# Nanobody mutations at the interface with SsgA

The target is the sporulation and cell division protein SsgA from Nocardiopsis, or possibly one domain of it. The site consists of strands with several hydrophobic side chains and adjoining loops with several aspartates.

Target sequence: MSAATITHHTQWMSSDDDQTVHDLQLAYDPAHPYAIEARFVLDSSDPDAVLVWEVDRGVLDQGVASWAGDGDVRVRVWTPLPTLVLVELLDGITGRWGRFLARRTELEAFLAETYRLVPSGTEHVDVDATVAALLTGGEL

Starting nanobody (VHH): QVQLVESGGGLVQVGGSLRLSCVVSGSRSNNYYMGWYRQAPGKRREMVADIFPSGSTKYAGSVKGRFTISRDNAKKTSYLQMNNVKPEDTGVYYCRLLTFWDYWGQGTQVTVSS

The two are predicted to dock like this:
């Protein structure tokens, strides 16, 4: 028995001149409790047709509240309209930053679901091993 | 800036084989779509084969079973192996790379002679 993955379909708008709307899946797998996958959907008819950026959960959480960043990800409340969050992702191919606007409440709701599954400060606990131990009496 | 360098085009006899290569310069990541497209004279550019970061592939029906797309992430290279080529495979073959932005190579000519 494995822990459930949380997946949320959303849309982010490019803040660049073309203002393209991107379909995304935000995914959280408790087996990788520090990471959120931002999956950019290239073809909705093919679940493998995605580009994936890993975003540190803590960076996203701090960023939706004010601002945060690491080497490949920058997240901050969008100053012109604080109901939006600016997410910048470094494209390691081009060295250019993709810039996207996301709805703040959607990111907050997604994060809340991830923290209900794996609370802050408990990421080091092996949930699958703990569940397996309970089901088998601790022996395999 | 990203550059795509295609090679391996040329003249090939019907039923023969040819391998096209596309090298992605400056890449530090494997997080990109790669595709091969072709354009025959007077026709629109069409998809031939796709490969995604997952390794998943797709093929146009006209080449399925004869062409194989692959990628070597260590070499930053995509390959199109063309086997049992037919006259209708003649055209300019383009490498496509897609991230947040769309990039195309210069094209390489493939000519199938009988």
């Amino acid at each position: 028995m494995s822990a459930a993955t949380i997946t949320h379909h959303t849309q982010w708008m490019s803040s660049d001149d073309d203002q393209t709307v991107h379909d995304l899946q935000l995914a959280y797998d408790p087996a990788h409790p520090y990471a959120i996958e931002a999956r950019f959907v290239l073809d909705s008819s093919d679940p493998d047709a995605v580009l994936v950026w890993e975003v540190d959960r803590g960076v996203l959480d701090q960023g939706v509240a004010s601002w945060a960043g690491d080497g490949d990800v920058r997240v901050r409340v969008w100053t012109p309209l604080p109901t939006l969050v600016l997410v910048e992702l470094l494209d390691g191919i081009t060295g250019r930053w993709g810039r996207f606007l996301a709805r703040r409440t959607e990111l907050e709701a997604f994060l809340a679901e991830t923290y209900r599954l794996v609370p802050s400060g408990t990421e080091h606990v092996d949930v699958d091993a703990t569940v397996a131990a309970l089901l088998t009496g601790g022996e395999l | 800036q990203v550059q795509l360098v295609e090679s391996g085009g040329g003249l090939v006899q019907v039923g023969g084989s040819l391998r096209l290569s596309c090298v992605v310069s400056g890449s530090r990541s494997n997080n990109y779509y790669m595709g091969w497209y072709r354009q025959a004279p007077g026709k629109r550019r069409e998809m031939v084969a796709d490969i995604f970061p997952s390794g998943s592939t797709k093929y146009a029906g006209s080449v399925k079973g004869r062409f194989t797309i692959s990628r070597d992430n260590a070499k930053k290279t995509s390959y199109l192996q063309m086997n049992n080529v037919k006259p209708e495979d003649t055209g300019v073959y383009y490498c496509r790379l897609l991230t947040f932005w769309d990039y195309w190579g210069q094209g390489t000519q493939v000519t199938v002679s009988s």

Residues are numbered sequentially along each chain, not by an antibody scheme. Every structure here is predicted, and every statement about binding is inferred from those structures without any measurement.

Initially, the nanobody's CDR1 lies along target G92 and I93, its CDR2 meets the stretch from L42 to L51, and its CDR3 covers the strands around W53 and D91. Each mutant is made from and compared with the reference, the highest-ranking design up to that point.

## 1. Y32W

Y32W in CDR1 ranks lower than the reference. Tryptophan rests against target I93 as tyrosine does, but nanobody L97 loses its own contact with I93. The larger ring may disturb the packing around this isoleucine.

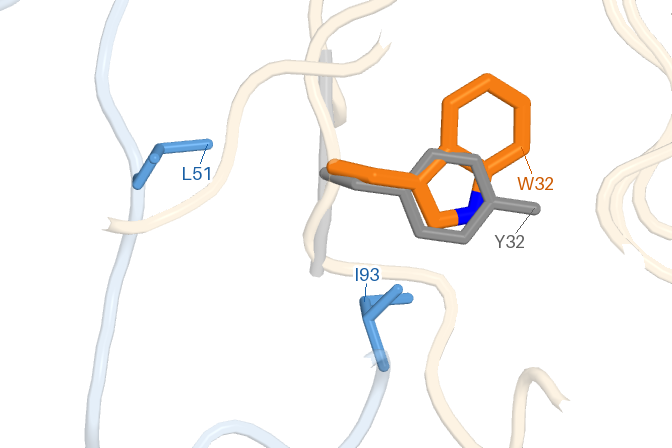
Y32W near target L51 and I93, with the old side chain in gray, the new one in orange and target residues in blue. Here and below, any dashes link polar atoms that lie close in one sampled model; only those that persist from model to model count as bonds in the text.

## 2. F52L and P53L

The CDR2 double mutant F52L/P53L ranks far lower. In the reference, F52 lies against target L42 and A49, and P53 against L51; the mutant cannot be placed reliably on the target. Losing either the aromatic surface or proline's backbone constraint could be responsible.

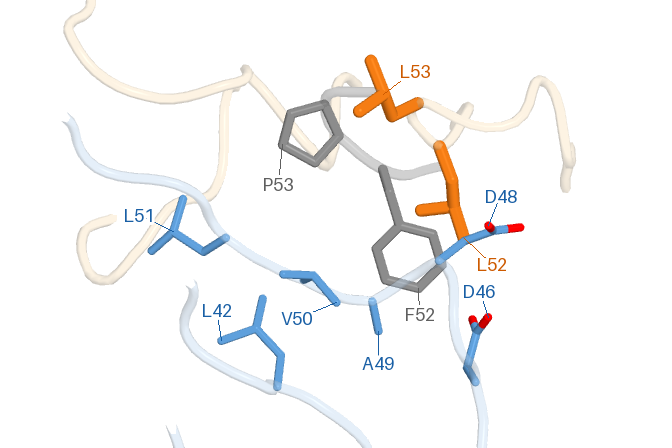
F52L and P53L with target L42, D46, D48, A49, V50 and L51.

## 3. Y32H

With Y32H, the nanobody is expected to be a weaker binder. The contact with target I93 persists, so the contacts do not explain the drop. A smaller, more polar ring may be a poorer partner for isoleucine.

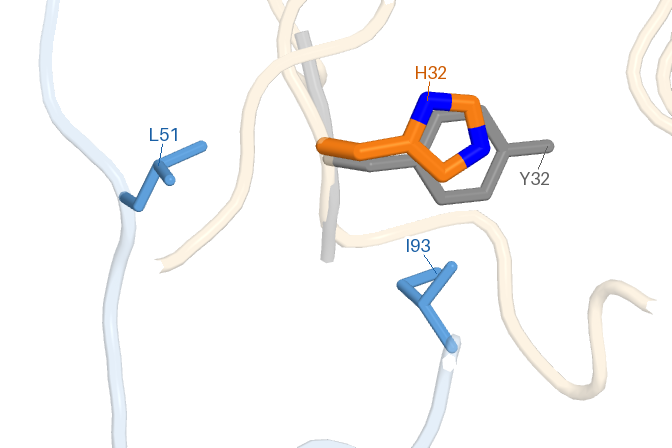
Y32H beside target L51 and I93.

## 4. T99S

T99S in CDR3 leaves the ranking about the same and is not retained. Serine preserves the hydrogen bond to target D91 but gives up threonine's packing against D91 and I93, suggesting that the hydroxyl matters more than the methyl group.

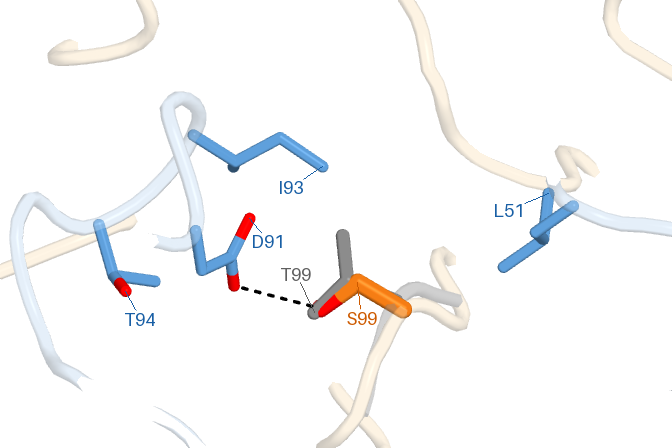
T99S with target L51, D91, I93 and T94.

## 5. S29E and F52S

Combining S29E in CDR1 with F52S in CDR2 gives a far lower rank. The modelled binding mode becomes uncertain. One mutation puts a charge where serine meets target G92 and I93, and the other removes the ring that covers L42 and A49; their effects cannot be separated.

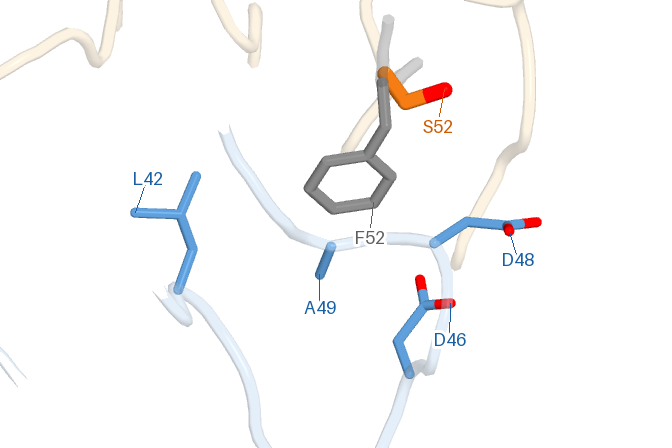
F52S near target L42, D46, D48 and A49.

## 6. Y33V

The CDR1 mutant Y33V ranks about level with the reference and is set aside. Both side chains only graze target L42 and L51, so the large ring appears dispensable. Elsewhere, nanobody S56 gains a hydrogen bond to target D46, while S29 loses contact with I93.

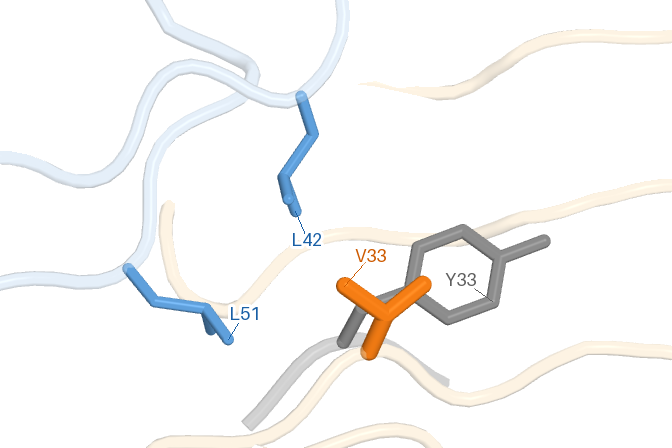
Y33V alongside target L42 and L51.

## 7. F100R

F100R in CDR3 is expected to be a much weaker binder. The phenylalanine sits among target F40, W53, L89, D91, G98 and the target's own F100. With arginine, no dependable complex is predicted, probably because this largely hydrophobic patch accommodates a charge poorly.

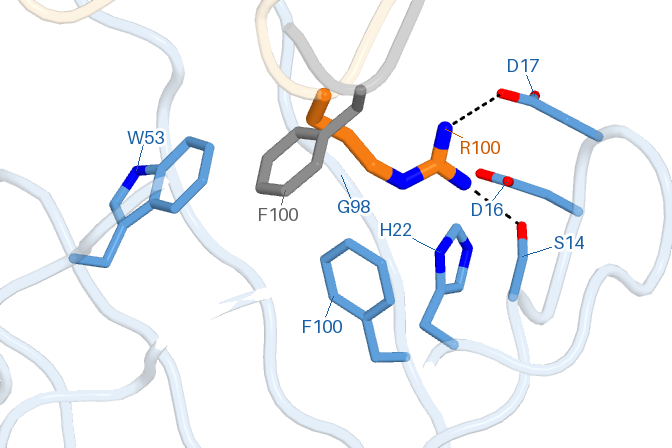
F100R with target S14, D16, D17, H22, W53, G98 and F100.

## 8. Y33H

Y33H ranks far lower. The nanobody's placement becomes unreliable, which tyrosine's marginal contacts with target L42 and L51 do not explain. Since valine is tolerated, histidine's polarity is a likelier cause than its smaller size.

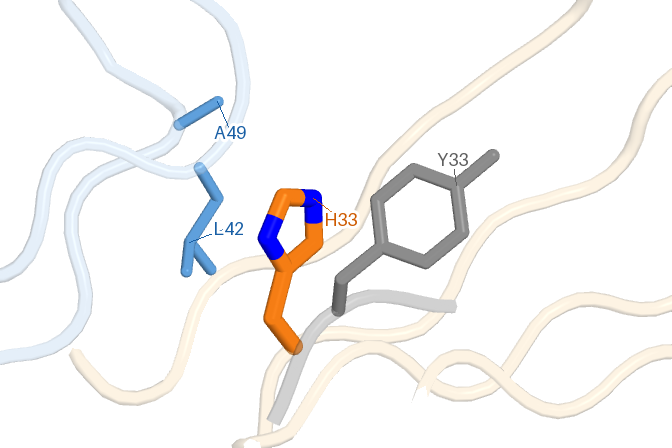
Y33H near target L42 and A49.

## 9. S29I

S29I produces a much lower rank. Serine fits against target G92 and I93, whereas isoleucine yields no well-defined complex. A branched side chain may be too bulky this close to the target loop.

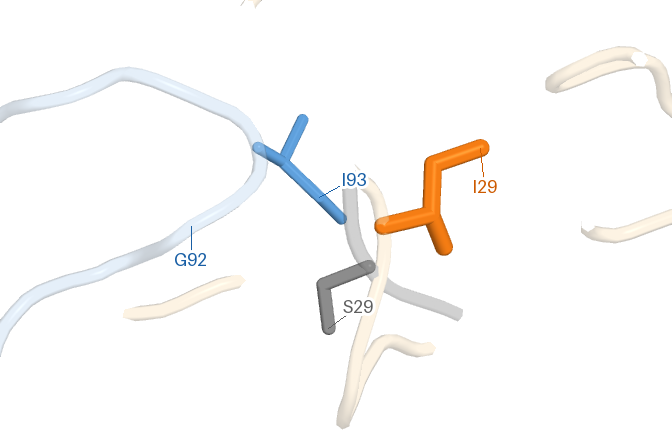
S29I beside target G92 and I93.

## 10. F100Y

The nanobody mutant F100Y is predicted to be a far weaker binder. A single added hydroxyl on the ring that contacts target F40, W53 and L89 leaves the binding mode unresolved. Together with the arginine result, this suggests a snug pocket that disfavors polar groups.

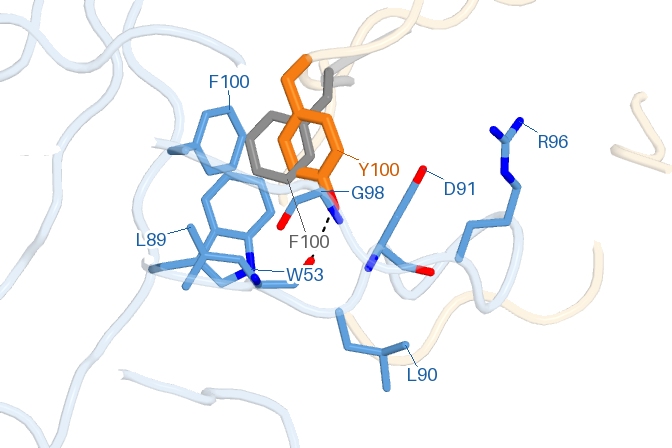
F100Y among target W53, L89, L90, D91, R96, G98 and F100.

## 11. L97Y

L97Y in CDR3 ranks far below the reference. Leucine makes an aliphatic contact with target I93, and the mutant has no trustworthy predicted interface. Tyrosine may not fit where nanobody Y32 and T99 also gather around I93.

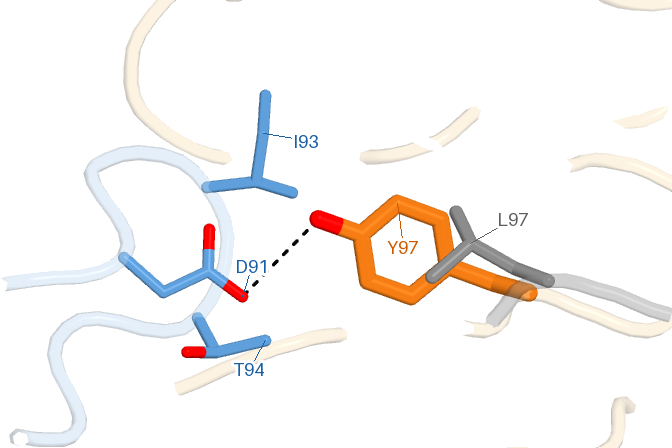
L97Y with target D91, I93 and T94.

## 12. S29Y

With S29Y, the design ranks lower. Serine's packing against target G92 and I93 gives way to a glancing contact with I93, and nanobody F100 loses contact with target D91. As with isoleucine, added bulk seems to hinder a close approach.

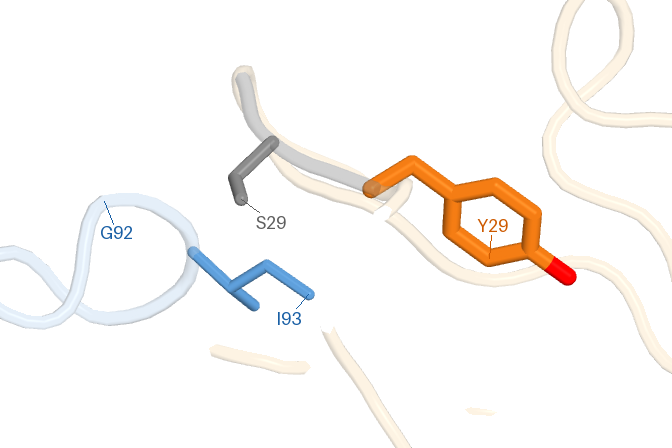
S29Y next to target G92 and I93.

## 13. Y33V and L98F

Pairing Y33V with L98F in CDR3 ranks higher, and this mutant becomes the reference. V33 now sits against target L51, while F98, like leucine, only brushes L42 and L51. Nanobody S56 gains a hydrogen bond to D46, but V2, S29 and F100 lose contacts with target T94, I93 and D91, respectively.

Because Y33V alone is neutral, the gain points to L98F, by itself or in concert with valine. The larger ring may fill space that tyrosine vacates.

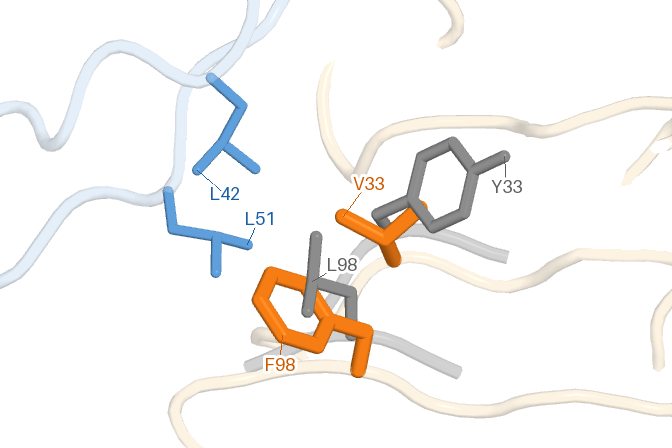
Y33V and L98F with target L42 and L51.

## 14. S56T

S56T in CDR2 is expected to be a stronger binder and is carried forward. Threonine keeps the contact with target D48 but loses the hydrogen bond to D46. The gains lie elsewhere: nanobody V2 regains target T94, S27 meets I93, and R28 forms a backbone hydrogen bond with I93. A small shift in the nanobody's seating may account for them.

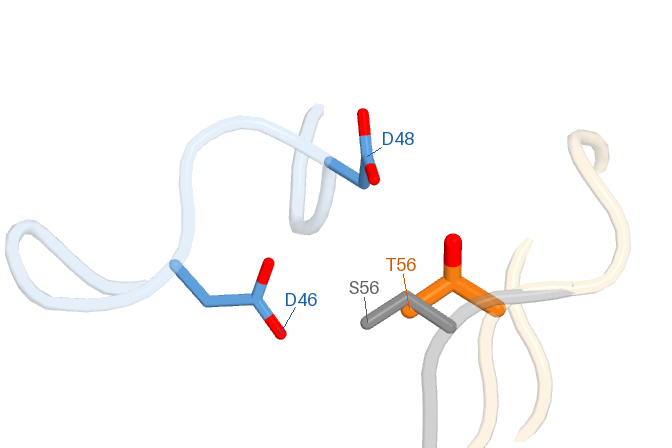
S56T near target D46 and D48.

## 15. Y32T

Y32T ranks lower. Threonine still touches target I93, and nanobody S29 gains packing against G92, but L97 and Y103 lose contact with I93 and R28 loses its backbone hydrogen bond to it. With larger and smaller replacements both falling short, tyrosine appears best shaped to support this cluster.

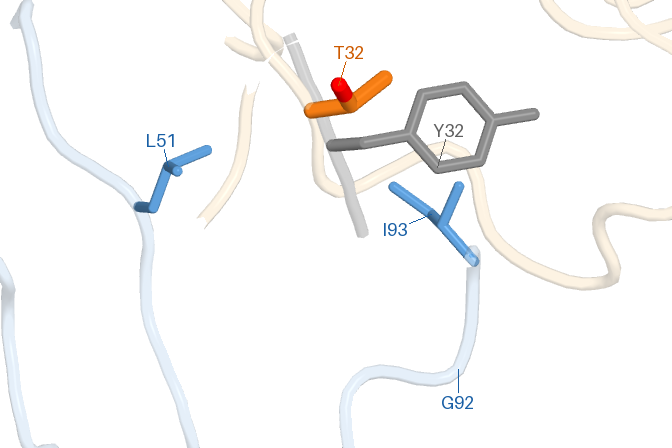
Y32T with target L51, G92 and I93.

## 16. T99S

On the current reference, T99S ranks higher and is retained. Here threonine lies against target D91 and I93 without a hydrogen bond, and serine trades that packing for a hydrogen bond to D91. Nanobody K58 also gains packing against target D46. The starting threonine already makes the D91 bond, which may explain why the same mutation is neutral in mutant 4.

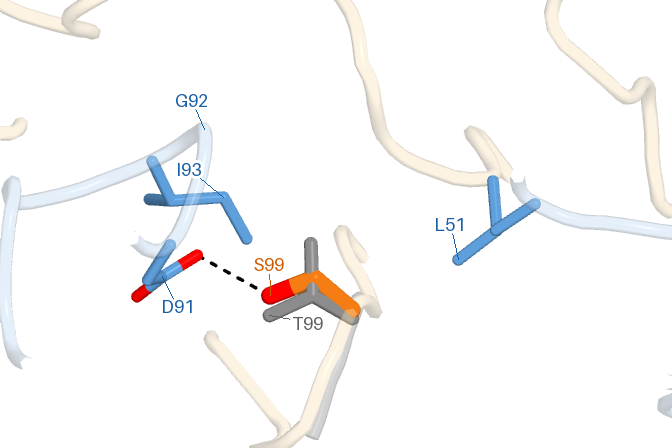
T99S beside target L51, D91, G92 and I93.

## 17. R28S

The CDR1 mutant R28S is expected to be a weaker binder. Arginine forms a salt bridge with target D72, leans on L90 and makes backbone hydrogen bonds with G92 and I93. Serine keeps only the G92 bond, while adding hydrogen bonds to the backbone of D91 and G92, and nanobody S99 gains contact with I93. These additions apparently do not replace arginine's charge and reach.

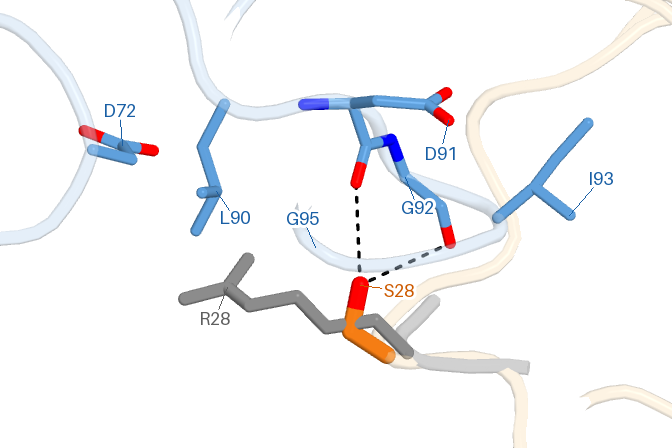
R28S with target D72, L90, D91, G92, I93 and G95.

## 18. S29Y

S29Y on the current reference ranks far lower. Serine's backbone hydrogen bond with target G92 disappears, and tyrosine makes no consistent target contact. Nanobody R28 also loses its contact with L90 and its backbone bonds with G92 and I93, although S27 gains a hydrogen bond to the G92 backbone. The ring probably displaces CDR1 from the target loop.

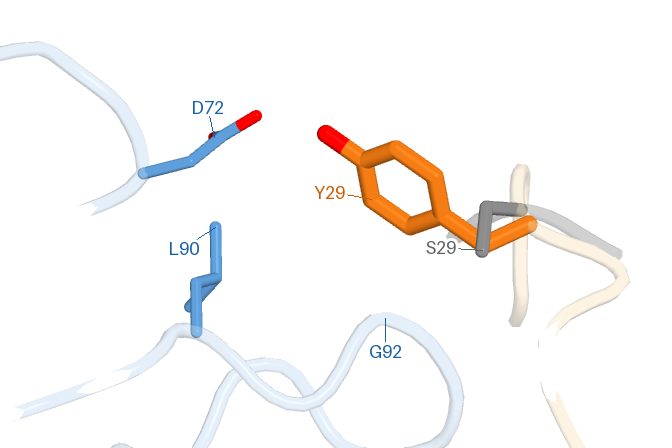
S29Y near target D72, L90 and G92.

## Final design and interface requirements

The best design is mutant 16, which carries Y33V, S56T, L98F and T99S. It ranks far higher than the starting nanobody, and its interface is predicted with confidence.

Final sequence: QVQLVESGGGLVQVGGSLRLSCVVSGSRSNNYVMGWYRQAPGKRREMVADIFPSGTTKYAGSVKGRFTISRDNAKKTSYLQMNNVKPEDTGVYYCRLFSFWDYWGQGTQVTVSS

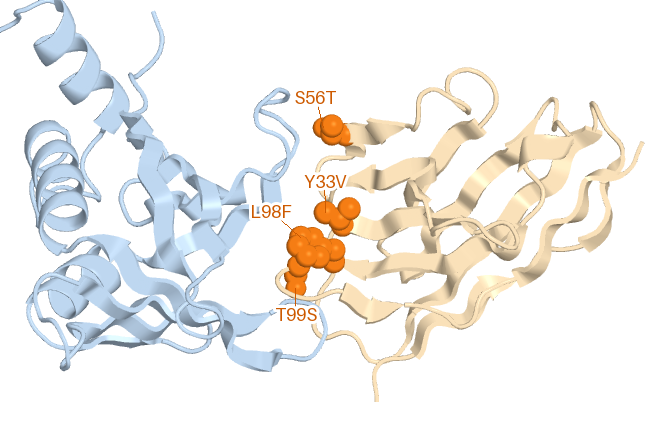
The final complex, with the target in pale blue, the nanobody in pale orange and side chains that differ from the start as orange spheres.

The predictions favor phenylalanine at nanobody position 100, in the hydrophobic patch formed by target F40, W53 and L89. Around the target loop at G92 and I93, they favor tyrosine at 32, leucine at 97, a small serine at 29 and arginine at 28, which reaches D72. Position 99 does best with a hydroxyl that can bond to target D91.

Beside target L42 and L51, the preferred nanobody combination is the nonpolar pair V33 and F98. Threonine is favored at 56, against target D48, while K58, which is not varied, forms salt bridges with D43 and D46. F52 and P53 are worth preserving, although the evidence comes only from double mutants.

The predictions argue against a charge or hydroxyl at nanobody position 100, bulk at 29, tyrosine at 97, histidine at 33, serine at 28, and tryptophan, histidine or threonine at 32.